Engineer: The target is a DUF1722 domain-containing protein.

Target sequence: MEKWQVSWAQNKYWVMSRSQQYYNEIRVLAKENHWDEECQQRYEQILQEIDDMMPTRKTLTTAYQHVWGYFKKQATLEEKQNYQILLKKLEEKNDELGRYLVELTDKYEVKYLAESALIKRLREASK

Starting minibinder sequence: MRTELERVLDELRALFREEAQHGAGFAEVLAVEPDDEDEDAGDESPAGRRRRLLRRFQARLRALFDRLFAAQ

Backbone model:
């Protein structure tokens, strides 16, 4: 297991929540299966730029729909209904859905998500 | 006697070898949509078969990541 693979698994939803273009660029870098020094430097530069970007409703929707996929099989009918309600209410300034996904991550003990940059940042924003 | 961390790393290497046998890279597996409720599960086209293969690889990868993070 290469360090870049763990890093990308942890950061992909964070990048997706900010920029589809940068997300796609990193996918291209990773697709060649030849992660060299140039790939690493470009990846790190992208992460630095992503840290300064504001989300849009669209980028948040995309990232959150992917995160929701981890709960679909386990979620109760009530949880599915609440997800849909919060998704419809989602705005850059009203991110109740993000907080709910943190709650579901903790309820269902999904460590992969709990260790992800997106969930960590959402948890920190709720303090 | 092997630790859980060593066992998980061995299983990850085995998974990557199997993925490579099907021409599937780590990034491609990681990117596939885990949600298929809107997709017809009976799609027997080459694209449909590949999506199902990638979802099976991704499910295994995610389970191994869960174990990896628990072992640290």
């Amino acid at each position: 297991m290469e360090k870049w693979q763990v890093s990308w698994a942890q950061n992909k939803y964070w990048v997706m929540s900010r920029s589809q273009q940068y997300y796609n660029e990193i996918r291209v870098l990773a697709k060649e299966n030849h992660w060299d020094e140039e790939c690493q430097q470009r990846y790190e530069q992208i992460l630095q730029e992503i840290d300064d970007m504001m989300p849009t409703r669209k980028t948040l929707t995309t990232a959150y729909q992917h995160v929701w996929g981890y709960f679909k099989k386990q979620a109760t009918l009530e949880e599915k209904q609440n997800y849909q309600i919060l998704l419809k209410k989602l705005e850059e300034k009203n991110d109740e859905l993000g907080r709910y996904l943190v709650e579901l991550t903790d309820k269902y003990e999904v460590k992969y998500l709990a260790e992800s940059a997106l969930i960590k940042r959402l948890r920190e924003a709720s303090k | 006697m092997r630790t859980e961390l060593e066992r998980v790393l061995d299983e990850l290497r085995a998974l990557f070898r199997e993925e490579a046998q099907h021409g599937a890279g780590f990034a491609e597996v990681l990117a596939v949509e885990p949600d298929d409720e809107d997709e017809d599960a009976g799609d027997e086209s080459p694209a449909g078969r590949r999506r199902r293969l990638l979802r099976r690889f991704q499910a295994r990868l995610r389970a191994l990541f869960d174990r990896l993070f628990a072992a640290q």

Analyst: All structures and changes in binding here are computed predictions, not measurements.

Engineer: The first trial pairs Leu53Arg with Arg62Ala, both in the binder's third helix. Leu53 has no stable contact with the target, while Arg62 rests against target Tyr70. What happens?

Analyst: The pair is predicted to weaken binding, so the starting design remains the baseline. The variant cannot be placed reliably on the target, and the effects of the two substitutions cannot be separated.

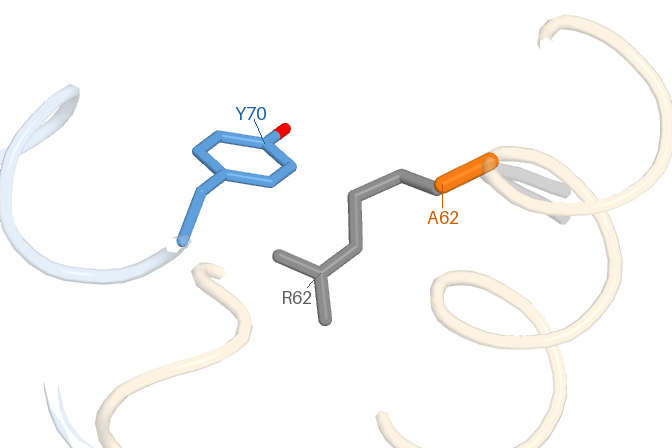
Arg62Ala beside target Tyr70, with the old side chain in gray, the new one in orange and target residues in blue. Dashes in these pictures mark polar contacts in a single prediction; the text follows the consensus of the predictions, so the two can differ.

Engineer: In the binder's second helix, Ala27 sits against target Ala30. What about Ala27Leu?

Analyst: It is predicted to weaken binding greatly. No dependable bound structure emerges, but a plausible reason is that a close fit between two alanines leaves no room for leucine.

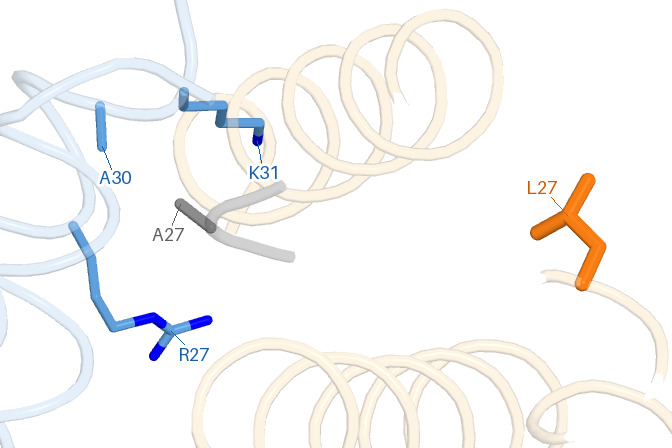
Ala27Leu, overlaid on the baseline's pose, near target Arg27, Ala30 and Lys31.

Engineer: Next come Glu37Leu and Asp66Tyr together. In the binder's loop, Glu37 forms a salt bridge with target Lys72, and in its third helix, Asp66 hydrogen-bonds to the backbone of target Tyr112.

Analyst: Together they are predicted to weaken binding sharply, and the variant's placement is uncertain. Both carboxylates give way to side chains that cannot reproduce their polar interactions, so either or both could be responsible.

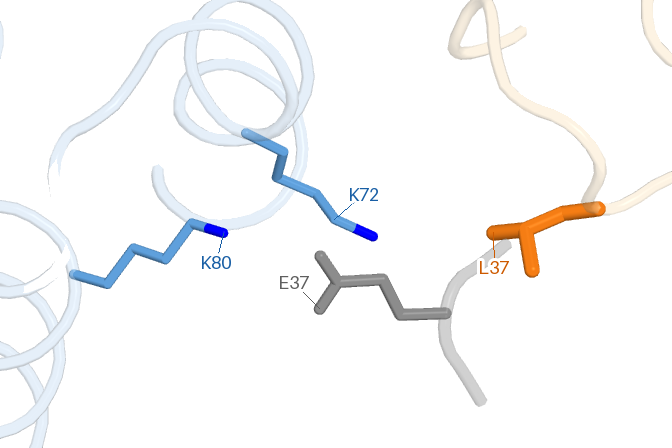
Glu37Leu, overlaid on the baseline's pose, with target Lys72 and Lys80.

Engineer: How does Ala31Pro fare? That alanine lies in the binder's second helix and touches target Arg27.

Analyst: Binding is predicted to weaken severely, with no trustworthy pose to inspect. Proline lacks the amide hydrogen that a helix uses for bonding, so it may distort this stretch of the binder.

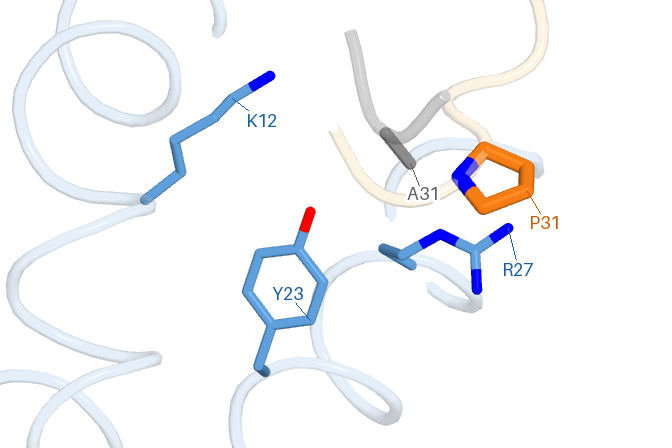
Ala31Pro with target Lys12, Tyr23 and Arg27.

Engineer: Now two loop substitutions, Gly25Ser and Asp35Gly. Binder Gly25 only grazes target Asn33, and Asp35 lies against target Lys72.

Analyst: This pair is predicted to strengthen binding, and both enter the baseline. Ser25 still just grazes target Asn33, while Gly35 lightly brushes target Gly69 and Lys72. Binder Pro34 gains contact with target Tyr70, and binder Ala31 leaves target Arg27. Glycine's flexibility may let the loop settle more comfortably, though neither substitution can be credited alone.

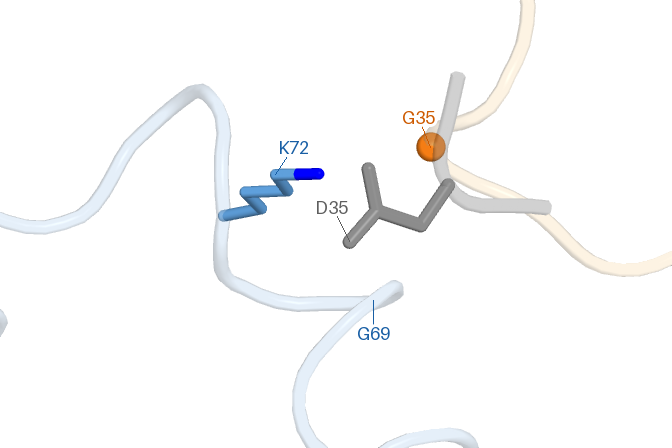
Asp35Gly with target Gly69 and Lys72.

Engineer: Phe69, in the binder's third helix, contacts target Val6, Gln10, Tyr112 and Glu115. What does Phe69Trp do?

Analyst: Predicted binding is about the same, so the baseline keeps phenylalanine. Tryptophan retains target Gln10, Tyr112 and Glu115 but loses Val6. The site seems to accept a larger aromatic ring without rewarding it.

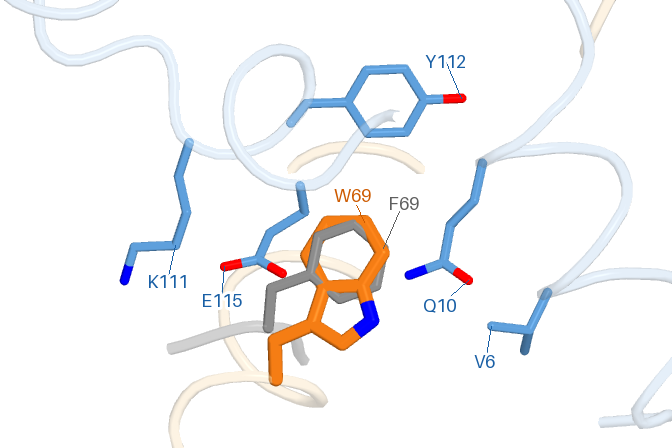
Phe69Trp among target Val6, Gln10, Lys111, Tyr112 and Glu115.

Engineer: And Leu68Phe, next door in that helix? The leucine hardly reaches target Val6.

Analyst: It is predicted to leave binding essentially unchanged and is not kept. The ring makes fuller contact with target Val6, and binder Ala31 regains target Arg27, but binder Asp66 loses its packing against target Lys111. These shifts may offset one another.

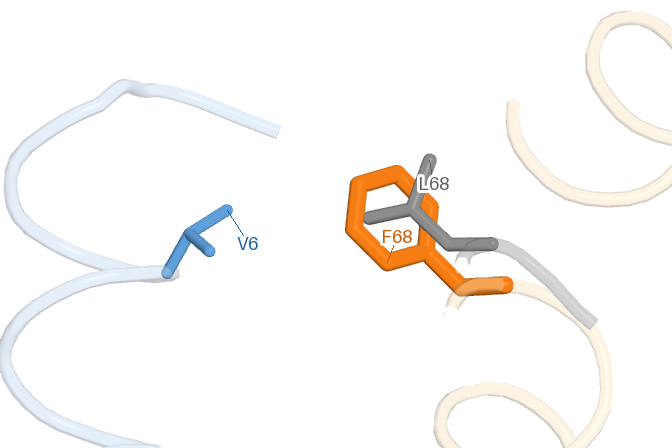
Leu68Phe beside target Val6.

Engineer: In the binder's loop, Glu33 now has a salt bridge to target Lys12, a hydrogen bond to target Tyr13 and contact with target His66. What follows from Glu33Pro?

Analyst: The substitution is predicted to weaken binding. Proline holds no lasting contact with the target. It probably lacks the reach of a long side chain, and it may also constrain the loop.

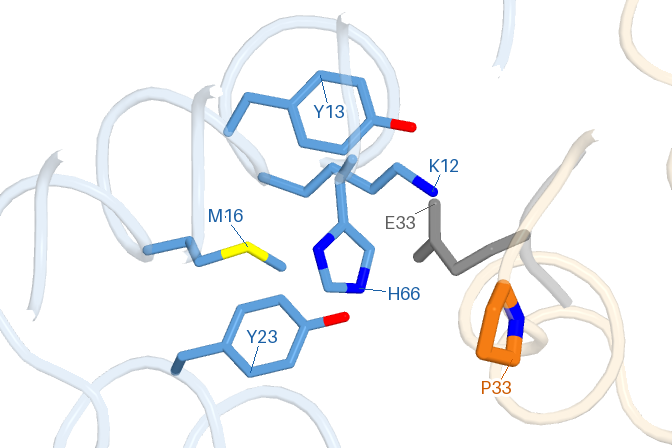
Glu33Pro with target Lys12, Tyr13, Met16, Tyr23 and His66.

Engineer: The next loop residue, Pro34, nestles against target Gly69 and Tyr70. What about Pro34His?

Analyst: Weaker binding is predicted, so proline stays. Histidine keeps target Gly69 but loses Tyr70, although binder Ala31 recovers target Arg27. Proline rings often sit well against aromatic side chains, and that fit may be what is missing.

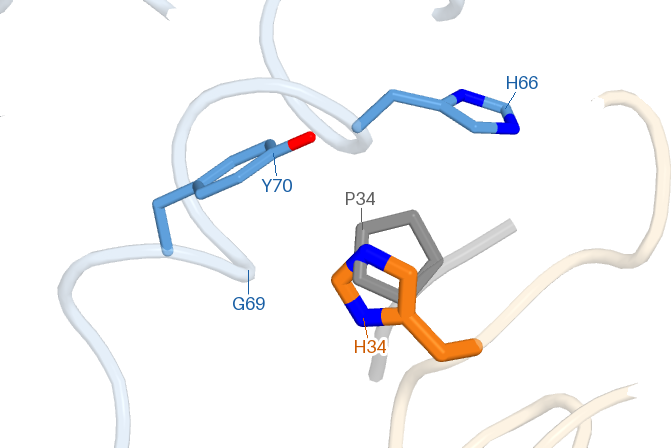
Pro34His, with the baseline binder overlaid on the new pose, near target His66, Gly69 and Tyr70.

Engineer: Leu30, in the binder's second helix, fits against target Trp8, Ala9 and Lys12, and its backbone hydrogen-bonds to that lysine. How does Leu30Ser compare?

Analyst: Serine is predicted to weaken binding. The backbone bond survives, but the side-chain packing disappears. The likely cost is lost hydrophobic burial, which a new contact between binder Leu9 and target Met1 apparently does not repay.

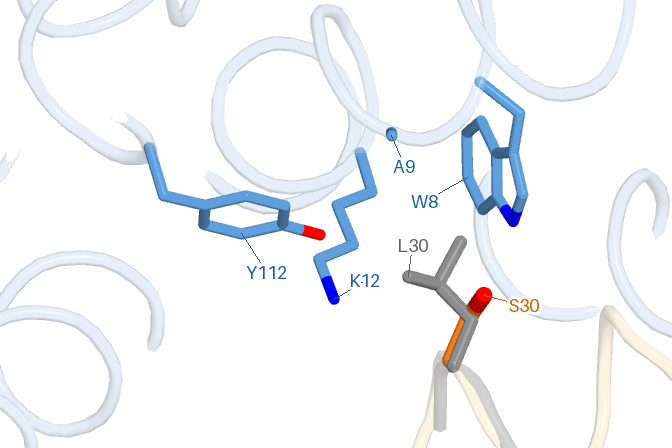
Leu30Ser with target Trp8, Ala9, Lys12 and Tyr112.

Engineer: In this baseline, the binder's Glu37 makes its salt bridge with target Lys73. What does Glu37Pro give?

Analyst: It is predicted to weaken binding. Pro37 has no consistent target contact. Yet binder Asp36 takes over the bridge to target Lys73, while binder Ala31 and Pro34 gain target Arg27 and His66, respectively. The contacts therefore don't explain the result; proline may restrict the loop unfavorably.

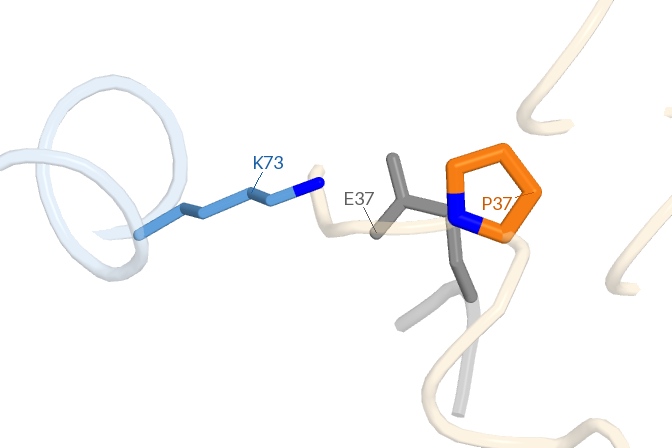
Glu37Pro beside target Lys73.

Engineer: Now Phe16Tyr comes with Leu68Phe. Phe16, in the binder's first helix, touches target Met1 and Gln5, while Leu68 skims target Val6.

Analyst: The prediction shows no appreciable change in binding, and neither is carried forward. Tyr16 keeps target Gln5 but gives up Met1, which binder Phe68 now touches. One ring may be making up for the other.

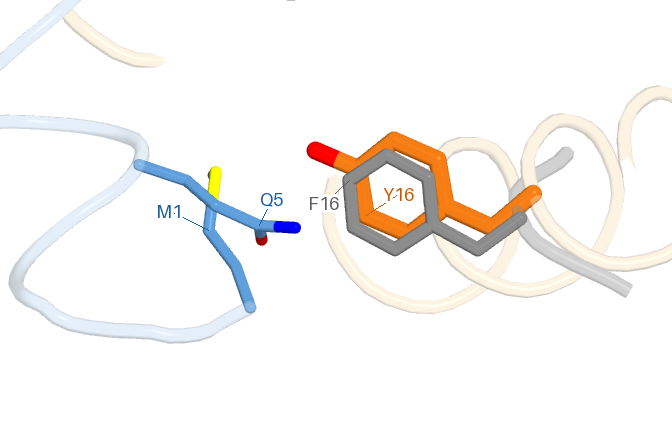
Phe16Tyr with target Met1 and Gln5.

Engineer: Glu37Lys reverses the charge of the binder loop residue that pairs with target Lys73. What is the outcome?

Analyst: Binding is predicted to stay about level, and the baseline stands. Lys37 makes only glancing contact with target Lys73, and binder Asp66 loses its packing against target Lys111. The salt bridge thus seems dispensable, which supports a backbone explanation for Glu37Pro.

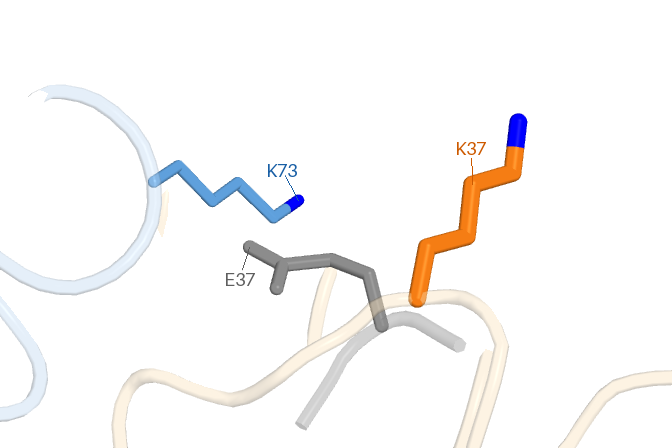
Glu37Lys beside target Lys73.

Engineer: Leu12, in the binder's first helix, leans on target Met1. What about Leu12Phe?

Analyst: This is predicted to strengthen binding, and it joins the baseline. Phe12 touches the same methionine, and binder Asp36 gains a salt bridge to target Lys72. A broad aromatic face may cover the flexible, sulfur-containing side chain better than leucine does.

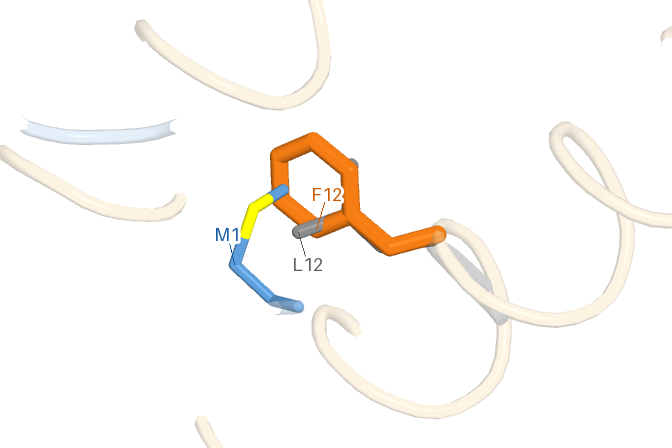
Leu12Phe beside target Met1.

Engineer: Back in the binder's loop, Glu33 still engages target Lys12, Tyr13 and His66. How does Glu33Arg do?

Analyst: Predicted binding hardly moves, so glutamate stays. Arginine loses the salt bridge and hydrogen bond but lies along target Gln65 and His66, and binder Arg62 loses target Tyr112. Set beside Glu33Pro, this suggests that reach or backbone freedom matters more here than charge.

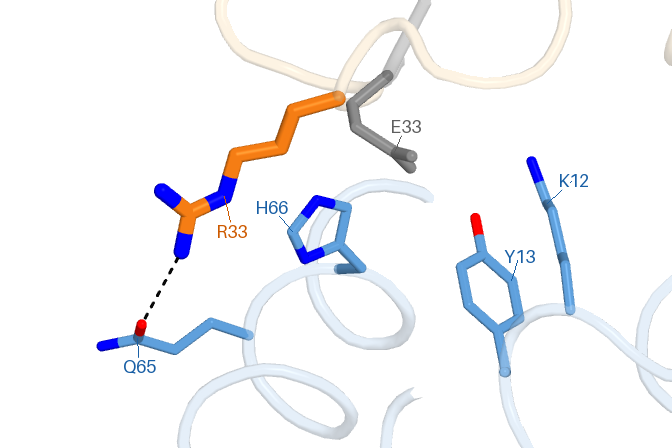
Glu33Arg with target Lys12, Tyr13, Gln65 and His66.

Engineer: What about Arg62Ala alone? In the baseline, this third-helix arginine lies against target Tyr70 and Tyr112.

Analyst: On its own it is predicted to strengthen binding, and it is carried forward. Alanine still touches both tyrosines. Binder Gln58 gains a hydrogen bond to target Tyr70, binder Asp66 gains one to the backbone of target Lys111, and binder Phe69 picks up target Val6. Salt bridges from binder Asp36 and Asp38 to target Lys72 and Lys73 are lost. The smaller side chain may let the helix seat more closely. That casts suspicion on Leu53Arg in the first trial, although the baseline has changed since.

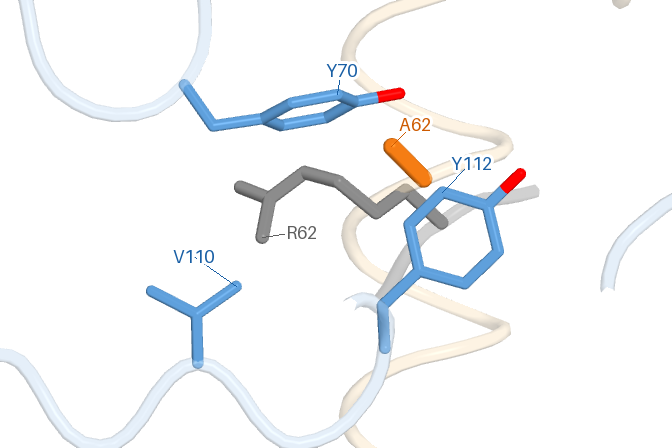
Arg62Ala with target Tyr70, Val110 and Tyr112.

Engineer: The binder's Pro34 now contacts target His66, Gly69 and Tyr70. What does Pro34Leu do?

Analyst: It is predicted to weaken binding greatly, and the bound arrangement is unclear. Since histidine also fares worse, the loop probably depends on proline's compact ring or fixed backbone, which hydrophobicity alone cannot replace.

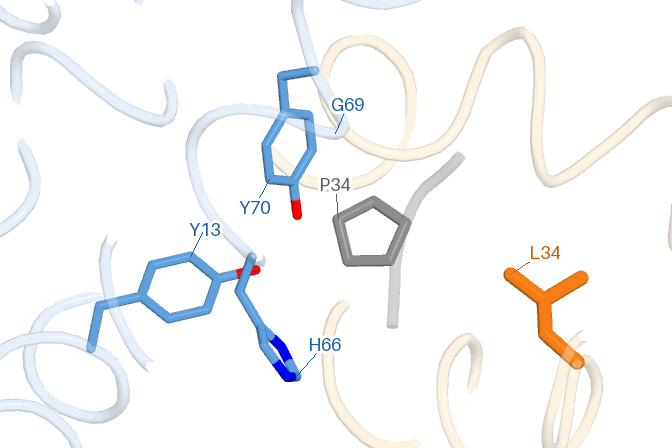
Pro34Leu, overlaid on the baseline's pose, with target Tyr13, His66, Gly69 and Tyr70.

Engineer: Consider Leu30Met with Phe69His. Binder Leu30 contacts target Trp8, Ala9 and Lys12, and binder Phe69 contacts target Val6, Gln10, Lys111, Tyr112 and Glu115.

Analyst: The combination is predicted to weaken binding by a large margin. Met30 keeps target Ala9 and Lys12, including the backbone bond, but loses Trp8. His69 retains only target Lys111 and Glu115, and binder Pro34 loses target His66. Thinner hydrophobic packing at both sites is a likely cause, but each substitution's share is unknown.

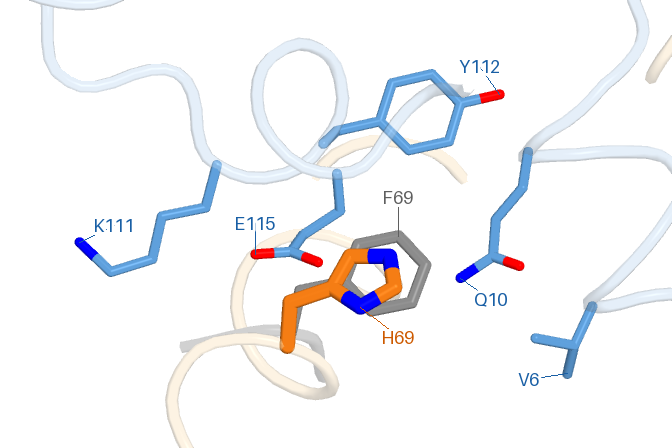
Phe69His among target Val6, Gln10, Lys111, Tyr112 and Glu115.

Engineer: Which design ranks best overall?

Analyst: The one carrying Leu12Phe, Gly25Ser, Asp35Gly and Arg62Ala, which is predicted to bind far more strongly than the start and has a confidently modelled interface.

Final sequence: MRTELERVLDEFRALFREEAQHGASFAEVLAVEPGDEDEDAGDESPAGRRRRLLRRFQARLAALFDRLFAAQ

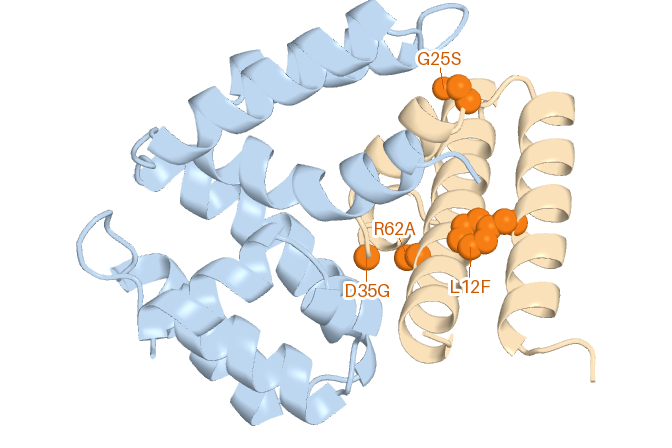
The final complex, with the target in pale blue, the binder in pale orange and the side chains that differ from the start as orange spheres.

Engineer: What does this target want from a binder?

Analyst: The predictions favor hydrophobic cover for the target's N-terminal stretch. Binder Phe12 and Phe16 meet target Met1, and binder Leu30 fits target Trp8, Ala9 and Lys12. Binder position 69 suits a large aromatic, phenylalanine or tryptophan, against target Gln10 and Tyr112. Binder Phe26 and Phe65 also line this surface, though no trial varies them.

Where the helices approach the target closely, the predictions favor small side chains, with alanine at binder positions 27 and 62. Nearby, binder Gln58 hydrogen-bonds to target Tyr70, and binder Asp66 to the backbone of target Lys111 and Tyr112, though neither contribution is isolated. In the binder's loops, Pro34 is favored against target Tyr70, as is Gly35 together with Ser25, while positions 33 and 37 tolerate charge reversal.

In the binder, the predictions argue against bulk at position 27, a small polar residue at 30, replacing Pro34, and introducing proline at 31, 33 or 37. They also disfavor Glu37Leu paired with Asp66Tyr, and Leu30Met paired with Phe69His.